Client: The target is 2-amino-4-hydroxy-6-hydroxymethyldihydropteridine pyrophosphokinase from Caldithrix abyssi.

Target sequence: MQYWIGLGSNLGDRLENLKLARQALNRFGTIQCSSPVYQTAAWGKKDQPPFLNAVVLLESGLNPFRLLRKLKQTEVRLGRTKSERWGPRKIDLDILEWEGTPVQTSILKIPHPLLKQRVFVLQPMAWIDQQFTFRSGEKIATLLQQLEGHDDCQLLIEKW

Starting binder: MTMSPKDAFALVKYLEDNGMIDSDDLLSAIDKTLALGLKTDAEWYYRLGQFLIETAEEKARQQ

Computed backbone of the complex, before any changes:
Amino acid sequence: MQYWIGLGSNLGDRLENLKLARQALNRFGTIQCSSPVYQTAAWGKKDQPPFLNAVVLLESGLNPFRLLRKLKQTEVRLGRTKSERWGPRKIDLDILEWEGTPVQTSILKIPHPLLKQRVFVLQPMAWIDQQFTFRSGEKIATLLQQLEGHDDCQLLIEKW
Amino acid sequence: MTMSPKDAFALVKYLEDNGMIDSDDLLSAIDKTLALGLKTDAEWYYRLGQFLIETAEEKARQQ
């Protein structure tokens, strides 16, 4: 099953955190593609350090609940704490989308509920697949043309 | 002894929407199901559903 995984970090060595998290994803499947790393303003608390964000296209035999648990274990191993709900995070791993049926539960929602509102997710996704089409039939390129905040999300490192 | 992903997700949504399980119950059932080492997703979802239904029934008895 193909999964779109969002990676974000705004604490410590942010690029190294992304690299370690991506390396951990190789244990859960085969990485088909990695986007560039983008730098964005932090959401939630305006006084937080900027995020580095990337998206990975992962082919995995894990179902969404199994993959979720693996991603959460990876976040813990790489330094996420319980007190960081709105604070700086060493690494944040999200399931953004998958090719299976939608998931709507208290612990997991796929597609991610804020997916269409976040340039820092959409821009890396579009880099991987400029023809990406949401379940609604809407094209990602069209949505990106309509969204504000493009100047807040800049390609920093193309190869990592 | 099998369940589709769609039926499993619908069962979870039903139990949560009706307050019969909470998020901690769901995480616990997922961890119990993972511990079984099952080979197929269809069997995995069926056992998850069994754990969730058992949890909901136990909570109803304790009300």
């Amino acid at each position: 099953m193909q999964y779109w995984i969002g990676l974000g970090s705004n604490l410590g060595d942010r690029l190294e955190n992304l690299k370690l998290a991506r390396q951990a994803l190789n244990r859960f499947g085969t990485i088909q593609c990695s986007s560039p790393v983008y730098q964005t303003a932090a959401w939630g608390k305006k006084d937080q350090p900027p995020f580095l964000n990337a998206v990975v296209l992962l082919e995995s035999g894990l179902n969404p609940f199994r993959l979720l648990r693996k991603l959460k274990q990876t976040e813990v191993r790489l330094g996420r704490t319980k007190s960081e709900r709105w604070g700086p995070r060493k690494i944040d791993l999200d399931i953004l989308e998958w090719e299976g049926t939608p998931v709507q539960t208290s612990i997991l929602k796929i597609p991610h509920p804020l997916l269409k509102q976040r340039v820092f997710v959409l821009q890396p996704m579009a880099w991987i697949d400029q023809q990406f089409t949401f379940r609604s039939g809407e094209k990602i390129a069209t949505l990106l043309q309509q969204l504000e905040g493009h100047d807040d999300c800049q390609l920093l490192i193309e190869k990592w | 002894m099998t369940m589709s992903p769609k039926d499993a997700f619908a069962l979870v949504k039903y139990l949560e929407d009706n307050g019969m399980i909470d998020s901690d119950d769901l995480l616990s059932a997922i961890d119990k199901t993972l511990a079984l080492g099952l080979k197929t997703d269809a069997e995995w979802y069926y056992r998850l559903g069994q754990f969730l239904i058992e949890t909901a029934e136990e909570k109803a008895r304790q009300q």

Consultant: Every structure here, and every gain, loss or unchanged result, is a computed estimate rather than a measurement.

Client: The binder's Ile30, in helix 2, rests against the target's Phe65 and Arg69. What does I30V do?

Consultant: Predicted binding is essentially unchanged. Valine reaches the same residues, so the extra carbon seems dispensable. The starting design remains the running best.

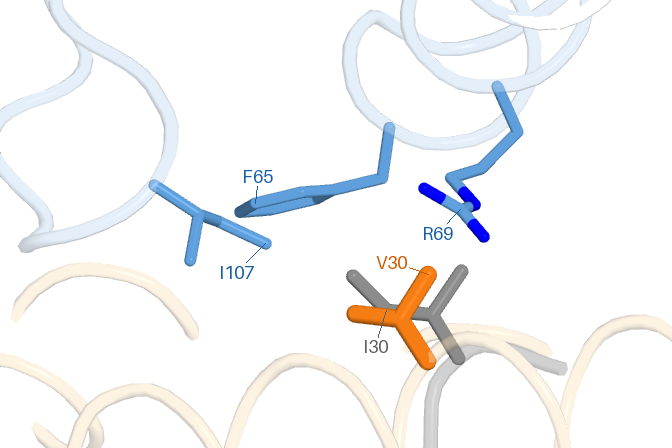
I30V near the target's Phe65, Arg69 and Ile107, with the old side chain gray, the new one orange and target residues blue. Each close-up shows one of several predicted models, with close polar atoms joined by dashes; the description keeps to bonds found in a majority of the models.

Client: Leu26, also in helix 2, touches the target's Ile107. What about L26R?

Consultant: The calculation strongly disfavors it, and no reliable binding pose emerges. A long, charged side chain probably suits this hydrophobic contact poorly.

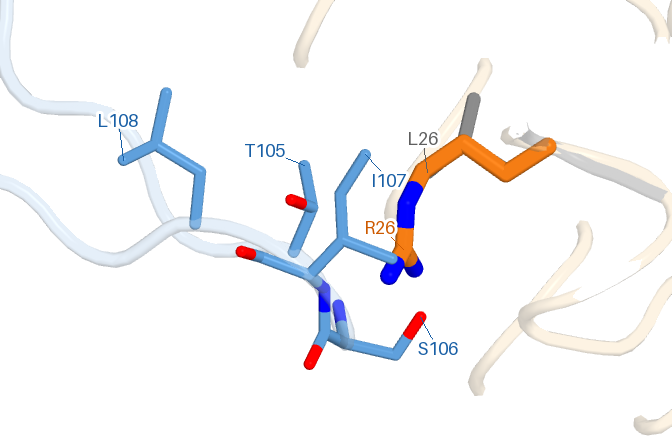
L26R overlaid on the earlier pose, beside the target's Thr105, Ser106, Ile107 and Leu108.

Client: And I30N, back at the isoleucine against the target's Phe65 and Arg69?

Consultant: That mutant is a far poorer predicted binder. Asparagine touches the target's Phe65 and hydrogen-bonds to its backbone, but leaves Arg69. The binder's Leu38 gains a backbone hydrogen bond to the target's Arg66, while its Leu48 loses Phe65. Since valine is tolerated, nonpolar character seems to matter more than these new bonds.

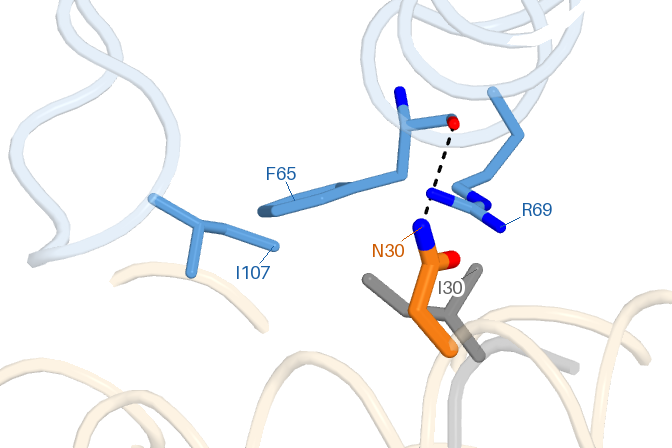
I30N with the target's Phe65, Arg69 and Ile107.

Client: Trp44, in helix 3, lies against the target's Asn63, Phe65 and Arg66. How does W44F fare?

Consultant: It is predicted to improve binding and becomes the running best. Phenylalanine keeps those partners, and the backbone bond from the binder's Leu38 to the target's Arg66 appears here too. The smaller ring may let the surfaces settle together.

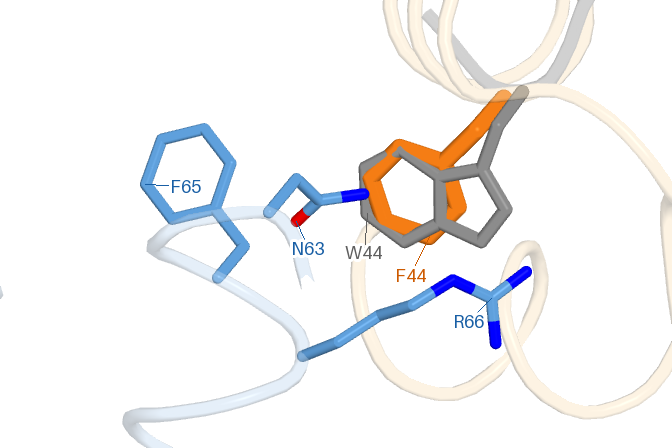
W44F with the target's Asn63, Phe65 and Arg66.

Client: Lys6, in helix 1, only grazes the target's Thr101. What happens with K6E?

Consultant: This mutant outperforms in silico, so Glu6 joins Phe44 in the running best. Glutamate sits more fully against the target's Thr101. The charge reversal may also help, though no salt bridge appears.

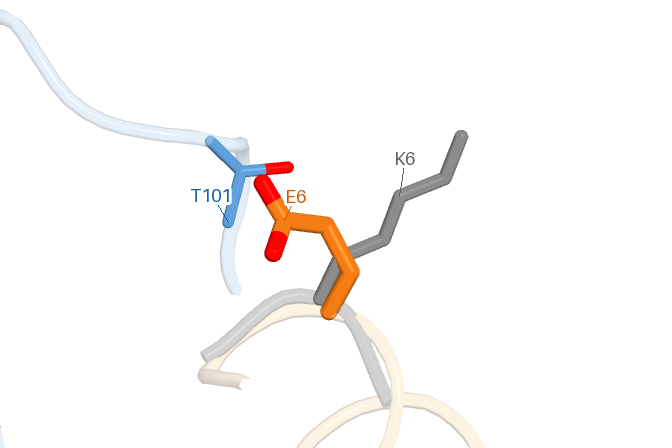
K6E beside the target's Thr101.

Client: Lys13, in the same helix, brushes the target's Gln104. And K13R?

Consultant: The calculation shows no real preference, and Lys13 stays. Arginine keeps the charge and makes equally marginal contact.

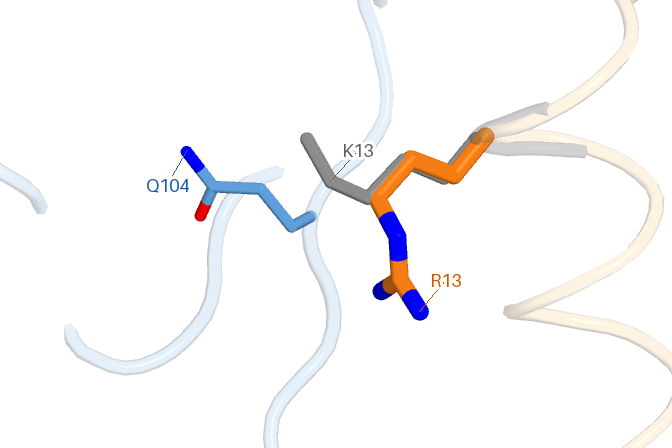
K13R beside the target's Gln104.

Client: Asp31, in helix 2, forms a salt bridge with the target's Arg69. What about D31Q?

Consultant: It is predicted to bind far more weakly, with no dependable pose. Neutral glutamine could offer hydrogen bonds, but the charge pairing is probably what counts.

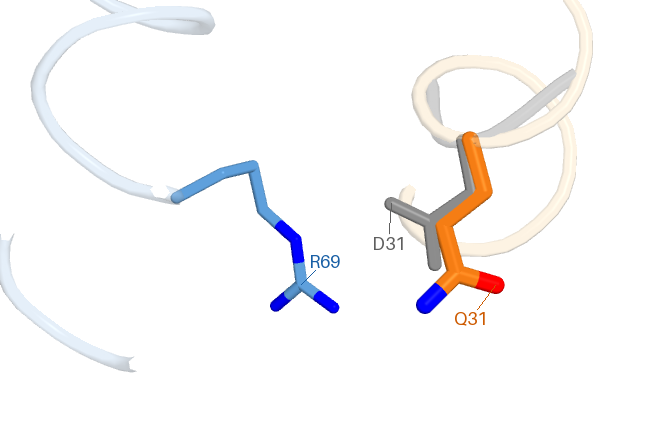
D31Q overlaid on the earlier pose, with the target's Arg69.

Client: Phe9, in helix 1, nestles among the target's Phe65, Trp98, Thr101 and Val103. What does F9N do?

Consultant: It underperforms badly in silico. Asparagine merely skims the target's Phe65, Thr101, Pro102 and Val103, and the binder's Leu48 loses Phe65. A small polar group apparently cannot fill this largely hydrophobic patch.

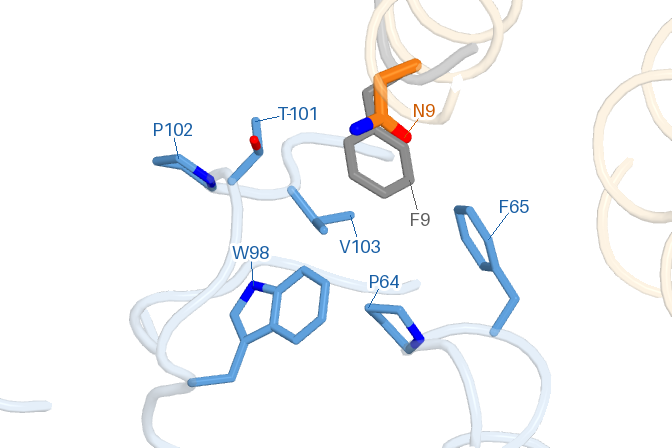
F9N among the target's Pro64, Phe65, Trp98, Thr101, Pro102 and Val103.

Client: And F9K, replacing that same ring?

Consultant: The calculation heavily disfavors it and yields no trustworthy pose. Lysine has length, but lacks a flat face and would probably bring a charge into nonpolar surroundings.

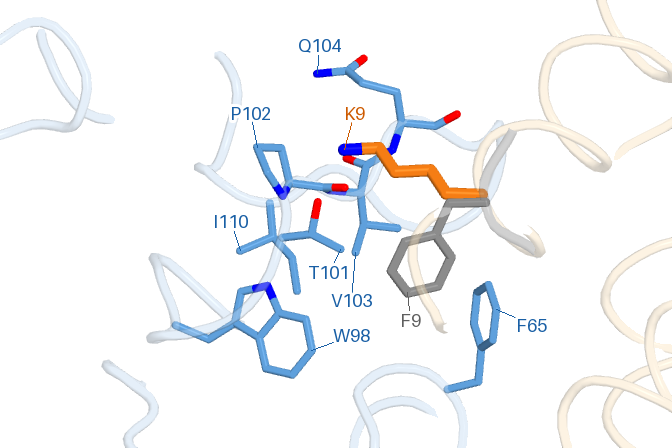
F9K overlaid on the earlier pose, near the target's Phe65, Trp98, Thr101 and Val103.

Client: Leu27, in helix 2, contacts the target's Arg69 and Ile107. How about L27W?

Consultant: It is predicted to bind more tightly, and Trp27 enters the running best alongside Glu6 and Phe44. Tryptophan keeps both partners and extends to the target's Leu68 and Lys72, while the binder's Phe9 picks up the target's Pro64. The broad ring plausibly covers surface that leucine leaves open, including the hydrocarbon stems of the basic side chains.

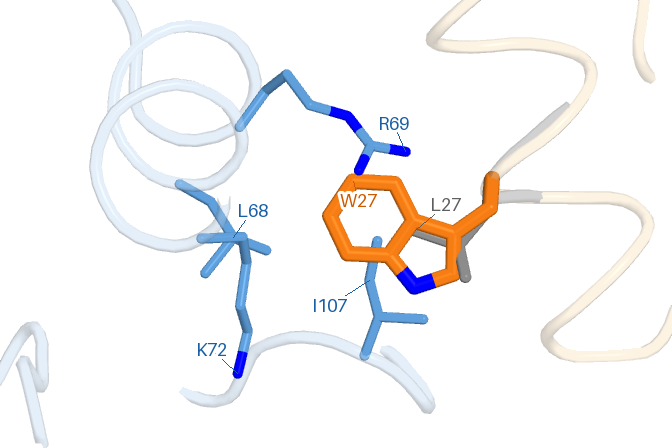
L27W with the target's Leu68, Arg69, Lys72 and Ile107.

Client: Glu16, in helix 1, touches the target's Thr105 and Ser106, hydrogen-bonding to the serine's side chain and backbone. What about E16R?

Consultant: It is predicted to impair binding severely, and no convincing pose is found. Glutamate accepts hydrogen bonds whereas arginine donates them, which probably mismatches this target loop.

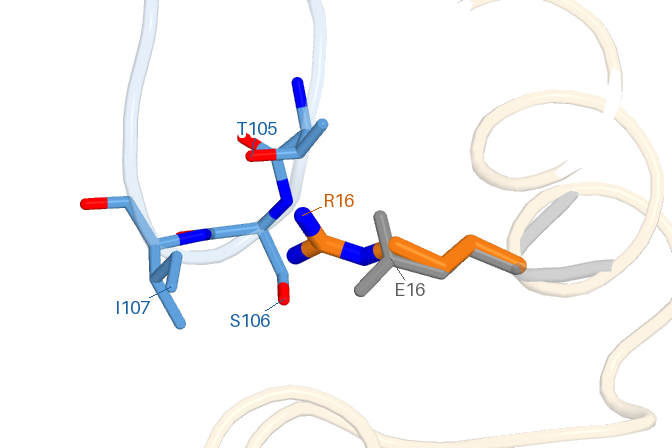
E16R overlaid on the earlier pose, with the target's Thr105, Ser106 and Ile107.

Client: Returning to Leu26, against the target's Ile107, what does L26K give?

Consultant: A much poorer predicted binder, without a credible pose. As with arginine, positive charge seems ill suited to this nonpolar spot.

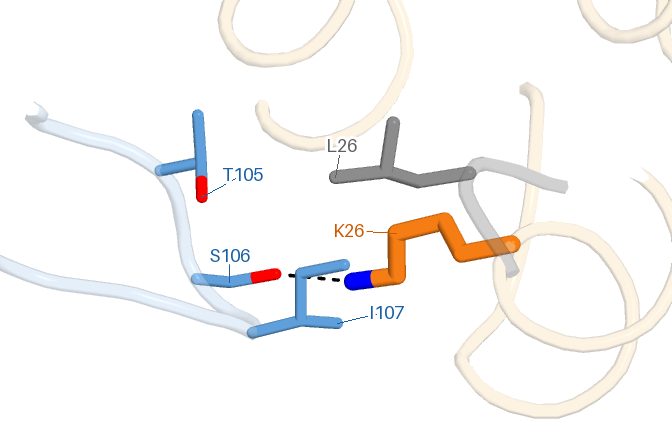
L26K near the target's Thr105, Ser106 and Ile107.

Client: Phe44 now lies against the target's Asn63, Phe65 and Arg66. And F44I?

Consultant: The mutant underperforms in silico by a wide margin. Isoleucine retains only a glancing contact with the target's Asn63. Both tryptophan and phenylalanine span the patch, so an aromatic ring's reach seems necessary, beyond hydrophobicity alone.

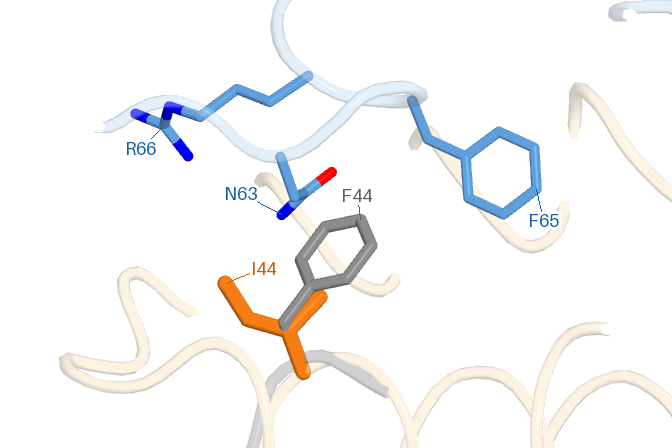
F44I with the target's Asn63, Phe65 and Arg66.

Client: Leu48, in helix 3, touches the target's Phe65. What about L48V?

Consultant: Predicted binding stays about level, and Leu48 is kept. Valine makes no consistent target contact, and the binder's Phe9 loses the target's Pro64 and Trp98. Those contacts may individually contribute little.

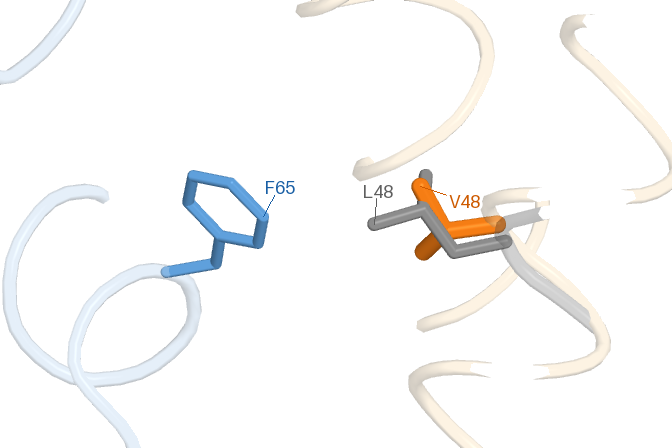
L48V beside the target's Phe65.

Client: And L26F, again at the leucine on the target's Ile107?

Consultant: It is predicted to bind much more weakly. The ring reaches the target's Phe65, Thr105 and Ile107, but the binder's Phe9 loses Pro64 and Trp98, and its Leu48 loses Phe65. Similar losses are tolerated in L48V, so they hardly explain the drop. The bulkier ring may crowd a space that fits leucine.

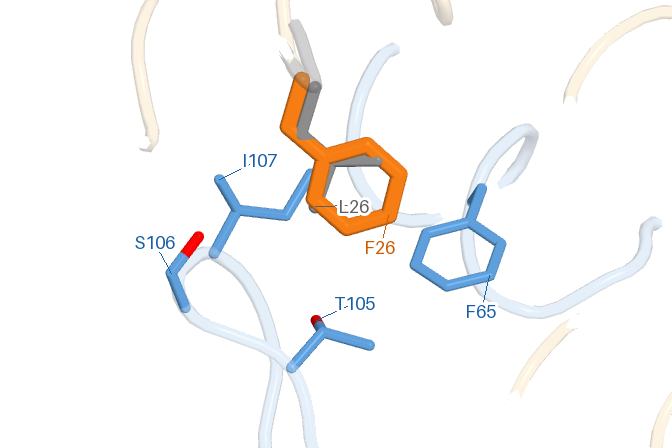
L26F with the target's Phe65, Thr105, Ser106 and Ile107.

Client: Tyr45, in helix 3, leans on the target's Asn63 and Phe65. How does Y45R fare?

Consultant: The calculation strongly disfavors it and cannot place the binder reliably. Trading a ring for a flexible, charged side chain probably spoils the packing around the target's Phe65.

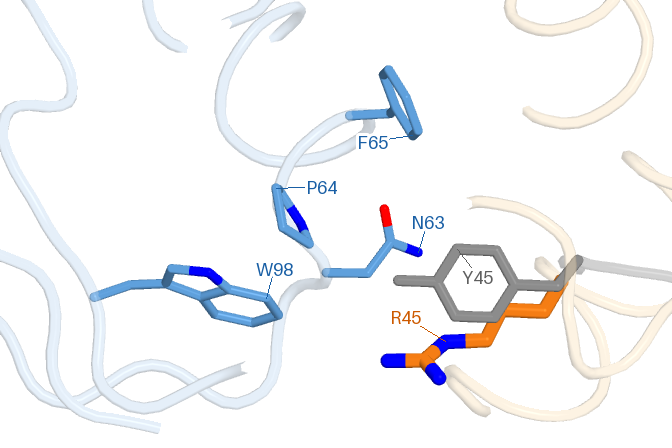
Y45R near the target's Asn63, Pro64, Phe65 and Trp98.

Client: Leu38, in a binder loop, hydrogen-bonds through its backbone to the target's Arg66. What about L38R?

Consultant: It is a poorer predicted binder. Position 38 loses stable contact, and the binder's Phe9 loses the target's Pro64. Arginine has the same backbone atoms, so the effect is probably indirect, perhaps repulsion from the target's Arg66 shifting the loop.

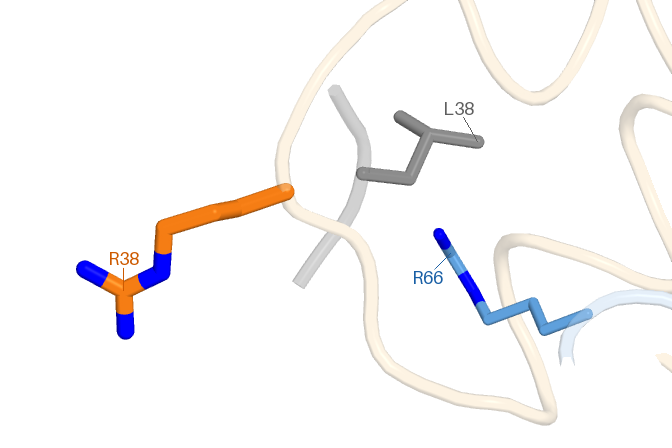
L38R beside the target's Arg66.

Client: Glu6 sits against the target's Thr101. What does E6L do?

Consultant: It is predicted to impair binding. Leucine, like the original lysine, only skims the threonine. Glutamate's advantage over both may reflect its fit or its negative charge.

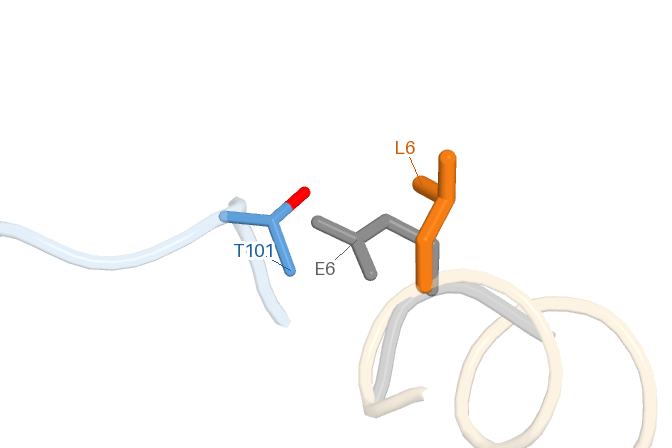
E6L beside the target's Thr101.

Client: Which design is best overall?

Consultant: The one carrying K6E/L27W/W44F. It is a far better predicted binder than the start, with a confidently modelled interface.

Its sequence: MTMSPEDAFALVKYLEDNGMIDSDDLWSAIDKTLALGLKTDAEFYYRLGQFLIETAEEKARQQ

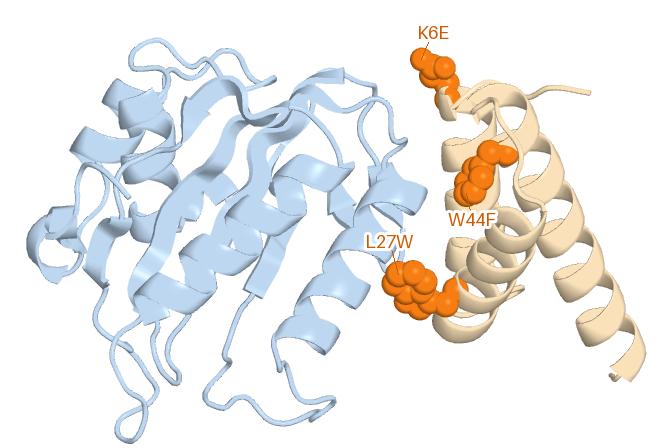
The whole final complex, with the target pale blue, the binder pale orange and side chains differing from the start as orange spheres.

Client: What does this target want from a binder?

Consultant: The predictions favor hydrophobic cover around the target's Phe65, with aromatic rings at binder positions 9, 44 and 45, phenylalanine being preferred at 44, and isoleucine or valine at 30. Near the target's Ile107, they favor tryptophan at binder position 27 but the smaller leucine at 26.

They also favor acidic binder residues around that core: Asp31 paired with the target's Arg69, Glu16 bonded to its Ser106 and Glu6 against its Thr101. Binder positions 13 and 48 tolerate conservative replacements.

In the binder, the predictions argue against positive charge at 9, 16, 26, 38 and 45, asparagine at 9 or 30, extra bulk at 26, and giving up the ring at 44 or the acid at 6 or 31.